# Mutating a nanobody against a Roseburia zinc metalloprotease

Target, a Roseburia zinc metalloprotease: MDGRCEDFSYQVIYKKVRHMTIRVTAAAQVIVTAPYGYPKETVRGFVEAKSDWIRKHLAQMQEKQTIVLSELSFGEDEERQLRALVDACFPAFADYRIPEPELRFRKMKSRWGSCNKARASITLNQALCAVPAECRTYVVVHELAHLVEANHSAAFYRVVETVLPKYKEYEKRLKGYALQNEK

Starting nanobody binder (both chains are numbered sequentially): QVQLVESGGGLVQAGGSLTLSCVASGRTRIIMSMGWFRQAPGKEREFVAAINRVLGSTNYADSVKGRFTISRDDAKNTVYLQMNSLKPEETAVYYCAASRVISTDLDEEDYDYWGQGTQVTVSS

In silico complex, binder last:
């Protein structure tokens, strides 16, 4: 433990970086990355200046369910489940004439999925097997919709809503999960 | 090009049970949800139940909750409506409907395909 603000503690990690950053982990830990040579007082001043932001994110993490990526069990059965879900959802896009996507499955800390429209490639987070089926379906539909609309425009969300009218409910439930590499 | 064919309608005593079937044919892969509607003489067609093929979730009209059960057999492209504790006011033509939308909470106009209907008559 490298420092303390009034109602929380933080860890300082010195690295070859240009500027200080703060993150709040899924385990509700505050981690500050600082350039080598920064005085402890400078780091403390930065943390104090951001303390309202930190408190808000700490409260959010206490309300979330955490998925620890290093502890995920992801094998042949889990991959088959996600592929089957994509196959089940894909025909809902028949009128858009999207290409059949190449699928990849990764552990990702910051997102549930991604799409490269130009290459017709979708990456799904392995953590999707640990969320409810509705949330998993929303992510699949979301990434398939990117084969129609690359950007998160109004047109993109009309595609998502056309295929999955309850998507906002599922998106909200998904926000109740936090991803963490390790404890 | 999806066709829906209902069967299993007929005459039943009040309090009795009946199972309706709906077989889908043609381009069945594009069907994301299926449901049942009913229309009594002189009334508007009303929602009864729906099932989502992707999630398996179901939705029921309040008037049938606990008495009716919708289910599916994907291998046969068939959806079933088990109707228990039937009441005379449930006498109607029952229609099967299918949608390309992944939802069980749809308006009637969001169903793309319709069957011809099967008569259910519940006697006192």
């Amino acid at each position: 433990m490298d420092g303390r603000c009034e109602d929380f503690s933080y860890q300082v990690i010195y690295k070859k970086v240009r500027h200080m950053t703060i993150r709040v982990t899924a385990a509700a830990q505050v981690i500050v990355t600082a350039p080598y040579g920064y005085p402890k007082e400078t780091v403390r001043g930065f943390v104090e200046a951001k303390s309202d932001w930190i408190r808000k994110h700490l409260a959010q993490m206490q309300e979330k369910q955490t998925i620890v990526l290093s502890e995920l069990s992801f094998g042949e059965d889990e991959e088959r489940q996600l592929r089957a879900l994509v196959d089940a959802c894909f025909p809902a896009f028949a009128d858009y004439r999207i290409p059949e996507p190449e699928l990849r499955f990764r552990k990702m800390k910051s997102r549930w999925g991604s799409c490269n429209k130009a290459r017709a490639s979708i990456t799904l987070n392995q953590a999707l097997c640990a969320v409810p089926a509705e949330c998993r379906t929303y992510v699949v539909v979301h990434e398939l919709a990117h084969l129609v609309e690359a950007n998160h425009s109004a047109a993109f969300y009309r595609v998502v809503e056309t295929v999955l009218p309850k998507y906002k409910e599922y998106e909200k439930r998904l926000k109740g999960y936090a991803l963490q590499n390790e404890k | 090009q999806v066709q829906l064919v209902e069967s299993g309608g007929g005459l039943v005593q009040a309090g009795g049970s009946l199972t309706l079937s709906c077989v889908a044919s043609g381009r069945t892969r594009i069907i994301m949800s299926m449901g049942w509607f009913r229309q009594a003489p002189g009334k508007e067609r009303e929602f009864v139940a729906a099932i989502n093929r992707v999630l398996g979730s179901t939705n029921y009209a309040d008037s049938v909750k606990g008495r009716f059960t919708i289910s599916r057999d994907d291998a046969k492209n068939t959806v079933y409506l088990q109707m228990n504790s039937l009441k005379p006011e449930e006498t109607a033509v029952y229609y099967c409907a299918a949608s390309r939308v992944i939802s069980t909470d749809l308006d009637e106009e969001d169903y793309d395909y319709w069957g011809q209907g099967t008569q259910v008559t519940v006697s006192s």

All structures and binding effects here are computed predictions, not laboratory measurements.

## I102T

Problem: The binder's I102, in CDR3, packs against target V163 and L164 and makes a backbone-to-backbone hydrogen bond with V163. Does binding get worse or better with I102T?

Solution: Much worse, most likely. The mutant has no reliable modelled pose. Smaller, polar threonine probably suits this hydrophobic patch poorly. The starting design remains the running best.

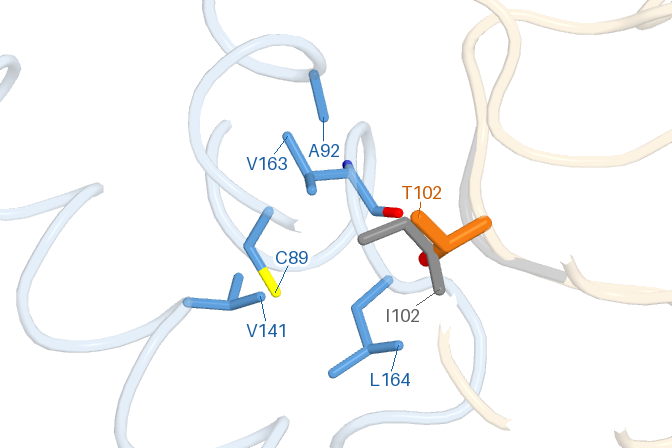
I102T laid onto the earlier pose near target V163 and L164, with the old side chain gray, the new orange and target residues blue. The close-ups each come from a single predicted structure, whose polar contacts are dashed; the text counts only contacts that most of the models share.

## V101I

Problem: The binder's V101, in CDR3, rests on target P165. How does V101I affect recognition of the target?

Solution: Predicted recognition improves. Isoleucine touches the same proline, and its extra carbon may cover the ring more fully. This mutant becomes the running best.

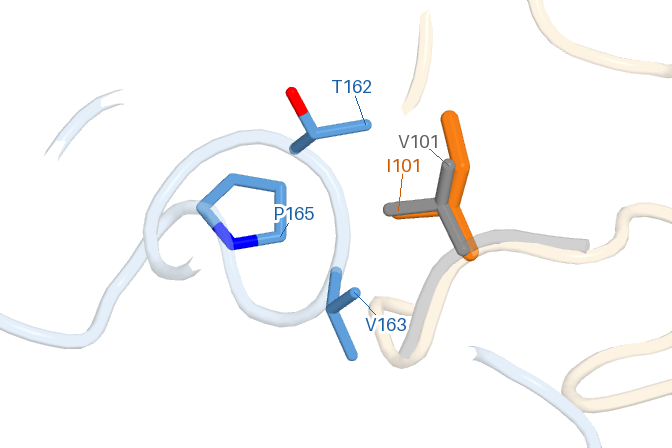
V101I beside target P165.

## S33N+R53K+S103D

Problem: The binder's S33 (CDR1) and R53 (CDR2) make no lasting target contact, while its S103 (CDR3) touches target P165. How would binding shift with S33N+R53K+S103D?

Solution: It would probably strengthen. N33 and K53 still make no lasting contact. D103 packs against target L164, P165, K166 and Y170, hydrogen-bonding to Y170 and the K166 backbone, and binder I102 gains target C89 and A92. Aspartate is a plausible cause, though this mutant cannot separate the mutations. All three carry forward.

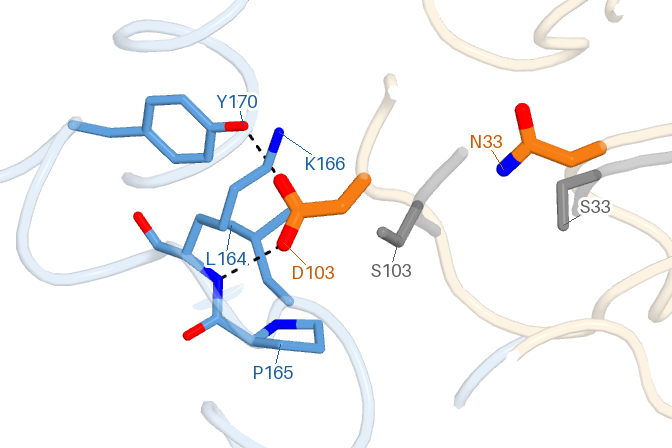
S103D and S33N, with target L164, P165, K166 and Y170.

## M32T

Problem: The binder's M32, in CDR1, lies against P91 and A92 on a target helix. Is M32T affinity-enhancing, affinity-reducing or neutral?

Solution: Strongly affinity-reducing, by prediction. T32 keeps no lasting contact, and binder R29 loses its packing on target P91. Threonine is probably too short to replace methionine's flexible, nonpolar reach. M32 stays.

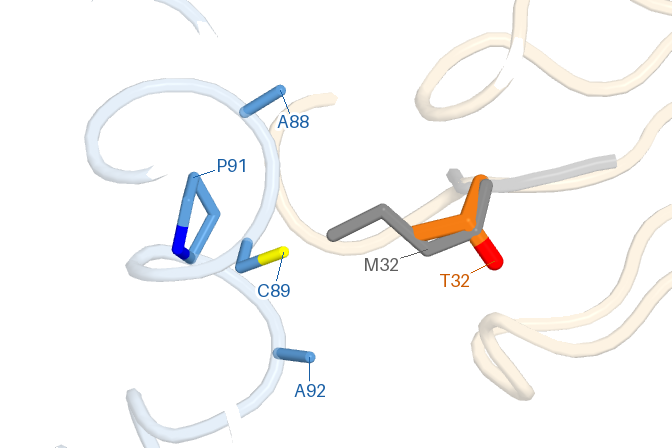
M32T near target P91 and A92.

## I101R

Problem: The binder's I101 leans on target P165. Is I101R likely to make the binder stickier?

Solution: Yes, likely stickier. R101 keeps P165 and hydrogen-bonds to the target's T162 backbone. Binder D105 gains a backbone hydrogen bond to target K166, while binder D103 loses P165. Arginine seems to offer both a hydrocarbon stem for packing and a polar tip for bonding. This is the new running best.

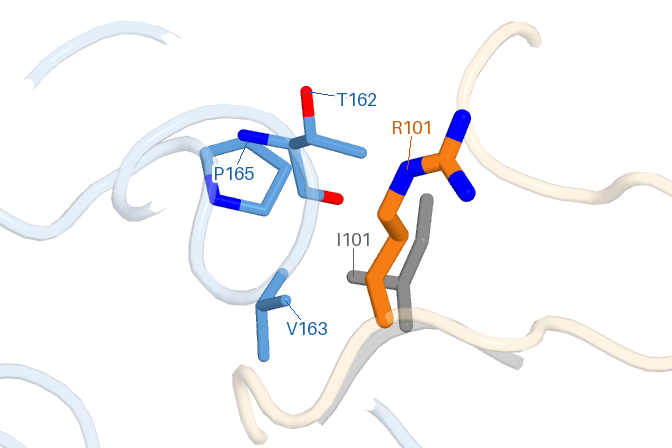
I101R with target T162 and P165.

## D105W

Problem: The binder's D105, in CDR3, holds target K166 through a salt bridge and a backbone hydrogen bond. Does D105W weaken or strengthen binding?

Solution: It weakens predicted binding. Uncharged tryptophan gives up K166 and only grazes target Y170. Binder L55 trades target A133 for T137, and the binder's R27 and R101 lose their bonds to target D95 and T162, respectively. Losing the charge pair may let the binder shift. D105 stays.

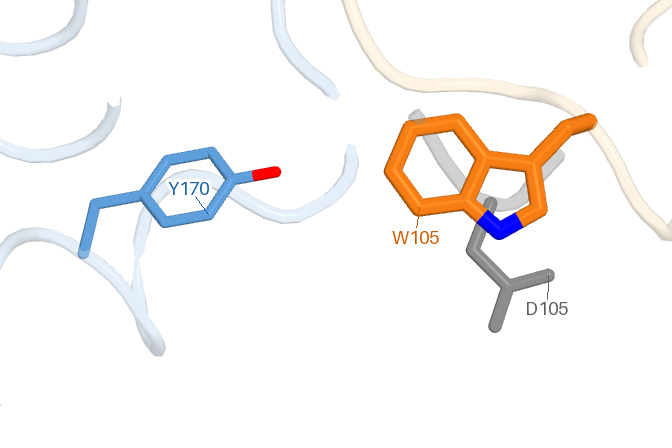
D105W near target Y170, with the old binder laid onto the new pose.

## L106P

Problem: The binder's L106, in CDR3, only brushes target K166. Does binding get worse or better with L106P?

Solution: Worse, most likely. P106 has no lasting contact. Binder T104 gains a backbone hydrogen bond to target K166, but the R27, L55 and R101 changes seen with D105W recur. Proline's constrained backbone may reshape the loop. L106 stays.

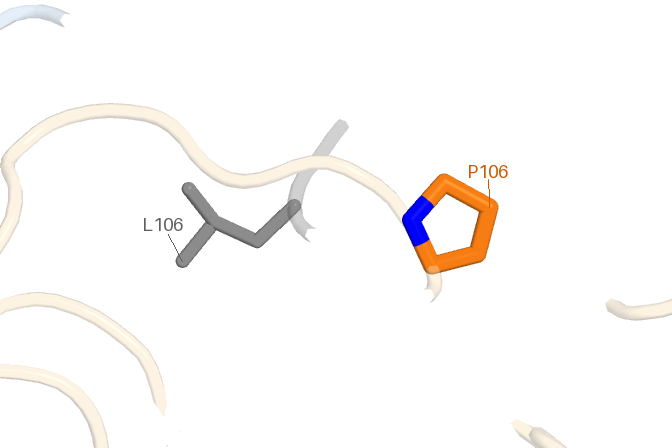
L106P, with the old binder laid onto the new pose and no target residue close enough to draw.

## D103S

Problem: The binder's D103 packs against target L164, K166 and Y170, hydrogen-bonding to Y170 and the K166 backbone. What does reverting it, D103S, do to recognition?

Solution: Predicted recognition suffers. Serine touches only target P165, apparently lacking the carboxylate's reach and hydrogen-bond acceptors. This isolates a benefit of aspartate, which is kept.

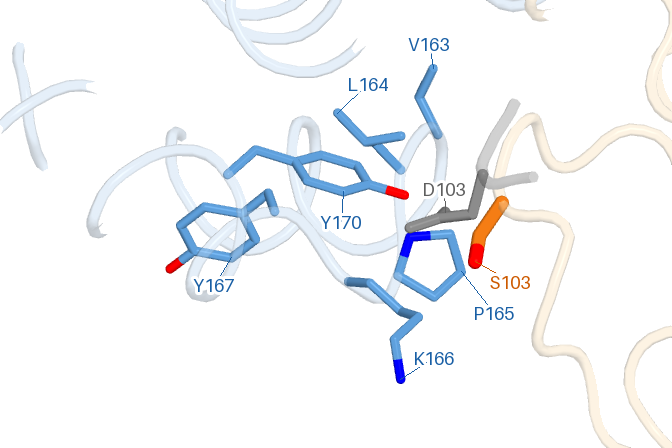
D103S among target L164, P165, K166 and Y170.

## R100H

Problem: The binder's R100, in CDR3, forms a salt bridge with target D95. How would binding shift with R100H?

Solution: It would likely weaken. H100 merely skims target A92 and T162. Shorter and mostly neutral, histidine seems unable to replace the charge pair. R100 stays.

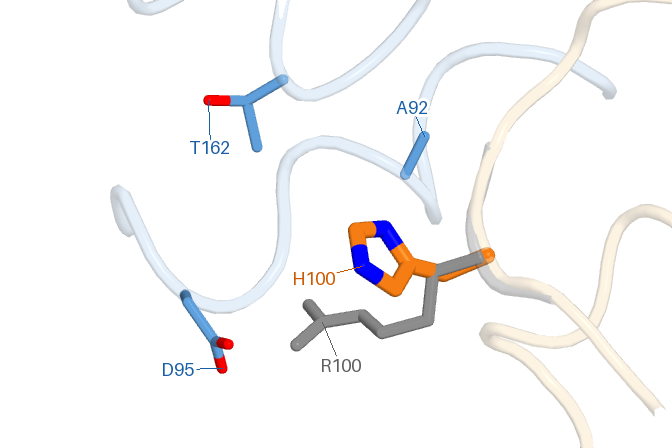
R100H with target A92, D95 and T162.

## D103R

Problem: The binder's D103 hydrogen-bonds to target Y170 and the K166 backbone. Is D103R affinity-enhancing, affinity-reducing or neutral?

Solution: It is predicted to be strongly affinity-reducing. R103 packs on target P165 and K166, bonds to their backbones and forms a salt bridge with E169, but loses L164 and Y170 and brings positive charge close to K166. Binder D105 loses its backbone bond to that lysine, and binder L55 trades target A133 for T137. Repulsion and bulk probably outweigh the gains. D103 stays.

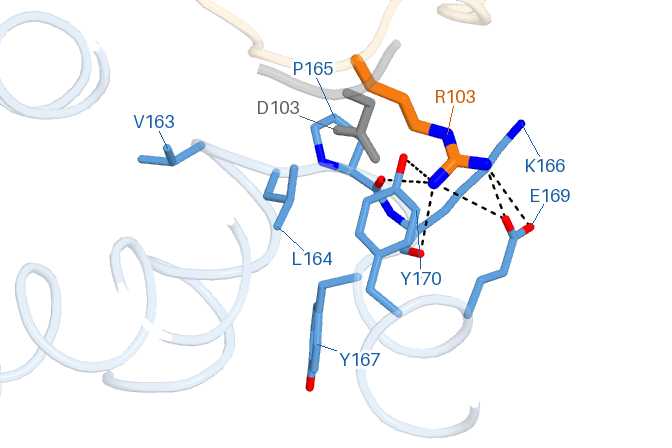
D103R with target P165, K166, E169 and Y170.

## R29D

Problem: The binder's R29, in CDR1, has only slight contact with target P91. Is R29D likely to make the binder stickier?

Solution: No, likely less sticky. D29 touches P91 just as lightly, so the contacts do not explain the decline. R29 stays.

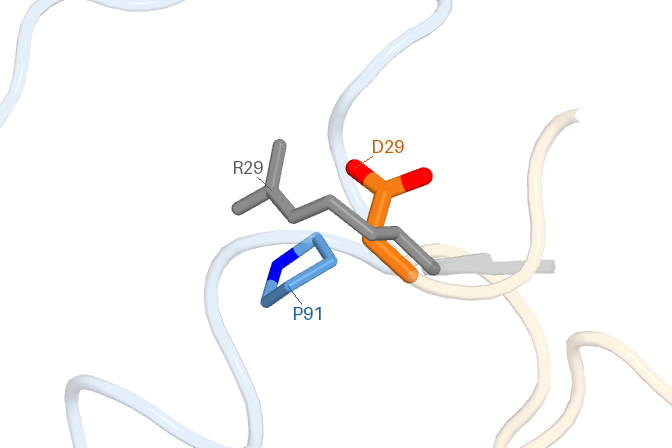
R29D beside target P91.

## D103Y

Problem: The binder's D103 nestles against target L164, K166 and Y170. Does D103Y weaken or strengthen binding?

Solution: It greatly weakens predicted binding, and no dependable pose emerges. The aromatic ring may be too bulky for a site that suits a compact carboxylate. D103 stays.

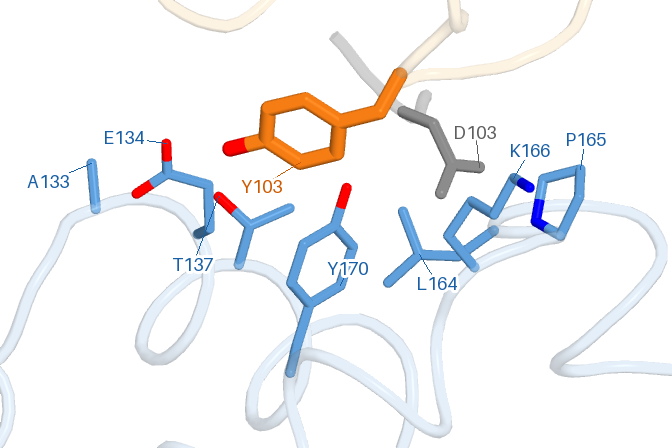
D103Y with target L164, P165, K166 and Y170.

## R27F

Problem: The binder's R27, in CDR1, forms a salt bridge with target D95. Does binding get worse or better with R27F?

Solution: Worse, most likely. F27 packs on target A94 instead, and that small nonpolar contact probably cannot repay the lost salt bridge. R27 stays.

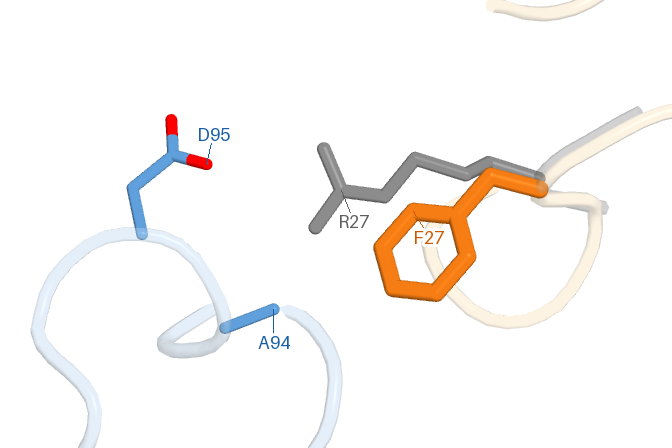
R27F with target A94 and D95.

## I30K+R101H+L106F

Problem: The binder's I30 (CDR1) grazes target P91 and A94, its R101 engages target P165 and the T162 backbone, and its L106 brushes target K166. How does I30K+R101H+L106F affect recognition?

Solution: Predicted recognition suffers badly. K30 gains a salt bridge with target D95, and H101 keeps arginine's contacts. F106 has no lasting contact, and binder D105 loses its backbone bond to target K166. CDR3 may be disturbed, but no single mutation can be blamed. None carries forward.

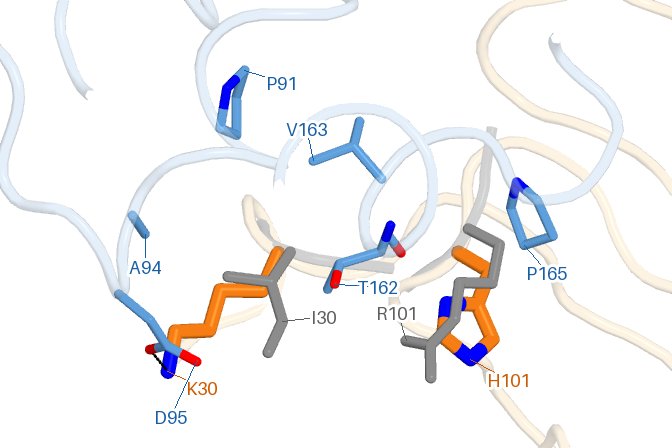
R101H and I30K, with target D95, T162 and P165.

## I30E

Problem: The binder's I30 lightly touches target P91 and A94. How would binding shift with I30E?

Solution: It would likely weaken. E30 packs on A94 but sits near target D95, where the negative charges probably repel. I30 stays.

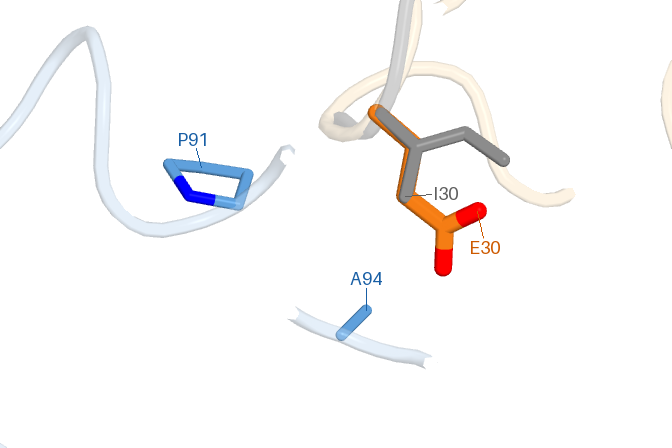
I30E near target P91 and A94, with the old binder laid onto the new pose.

## What this target wants

The best design overall is S33N+R53K+V101R+S103D: QVQLVESGGGLVQAGGSLTLSCVASGRTRIIMNMGWFRQAPGKEREFVAAINKVLGSTNYADSVKGRFTISRDDAKNTVYLQMNSLKPEETAVYYCAASRRIDTDLDEEDYDYWGQGTQVTVSS

Its predicted binding is far better than the starting design's, with moderate confidence in the modelled interface.

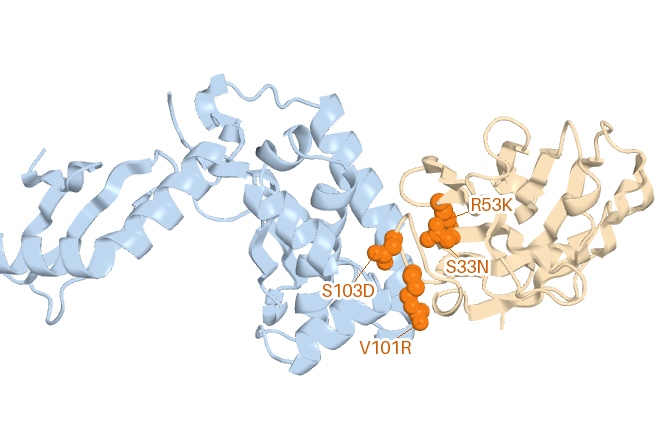
The final complex, with the target pale blue, the binder pale orange and the changed side chains as orange spheres.

The predictions favor nonpolar packing flanked by complementary charges. Binder I102 covers target C89, A92, V163 and L164, and M32 covers P91 and A92. Binder V54 and L55, never mutated, add packing on target A88 and on A133 and E134, respectively.

Target D95 favors the binder's arginines at 27 and 100. Around target K166, the binder's aspartates fit: D103 bonds to its backbone and to Y170, while D105 and the untested D107 form salt bridges. Binder position 101 does best with arginine, which spans target P165 and the T162 backbone.

On the binder, the predictions argue against small polar residues at 32 and 102, serine or bulky residues at 103, acids at 29 and 30, proline at 106, and trading the salt bridges at 27, 100 or 105 for aromatic rings.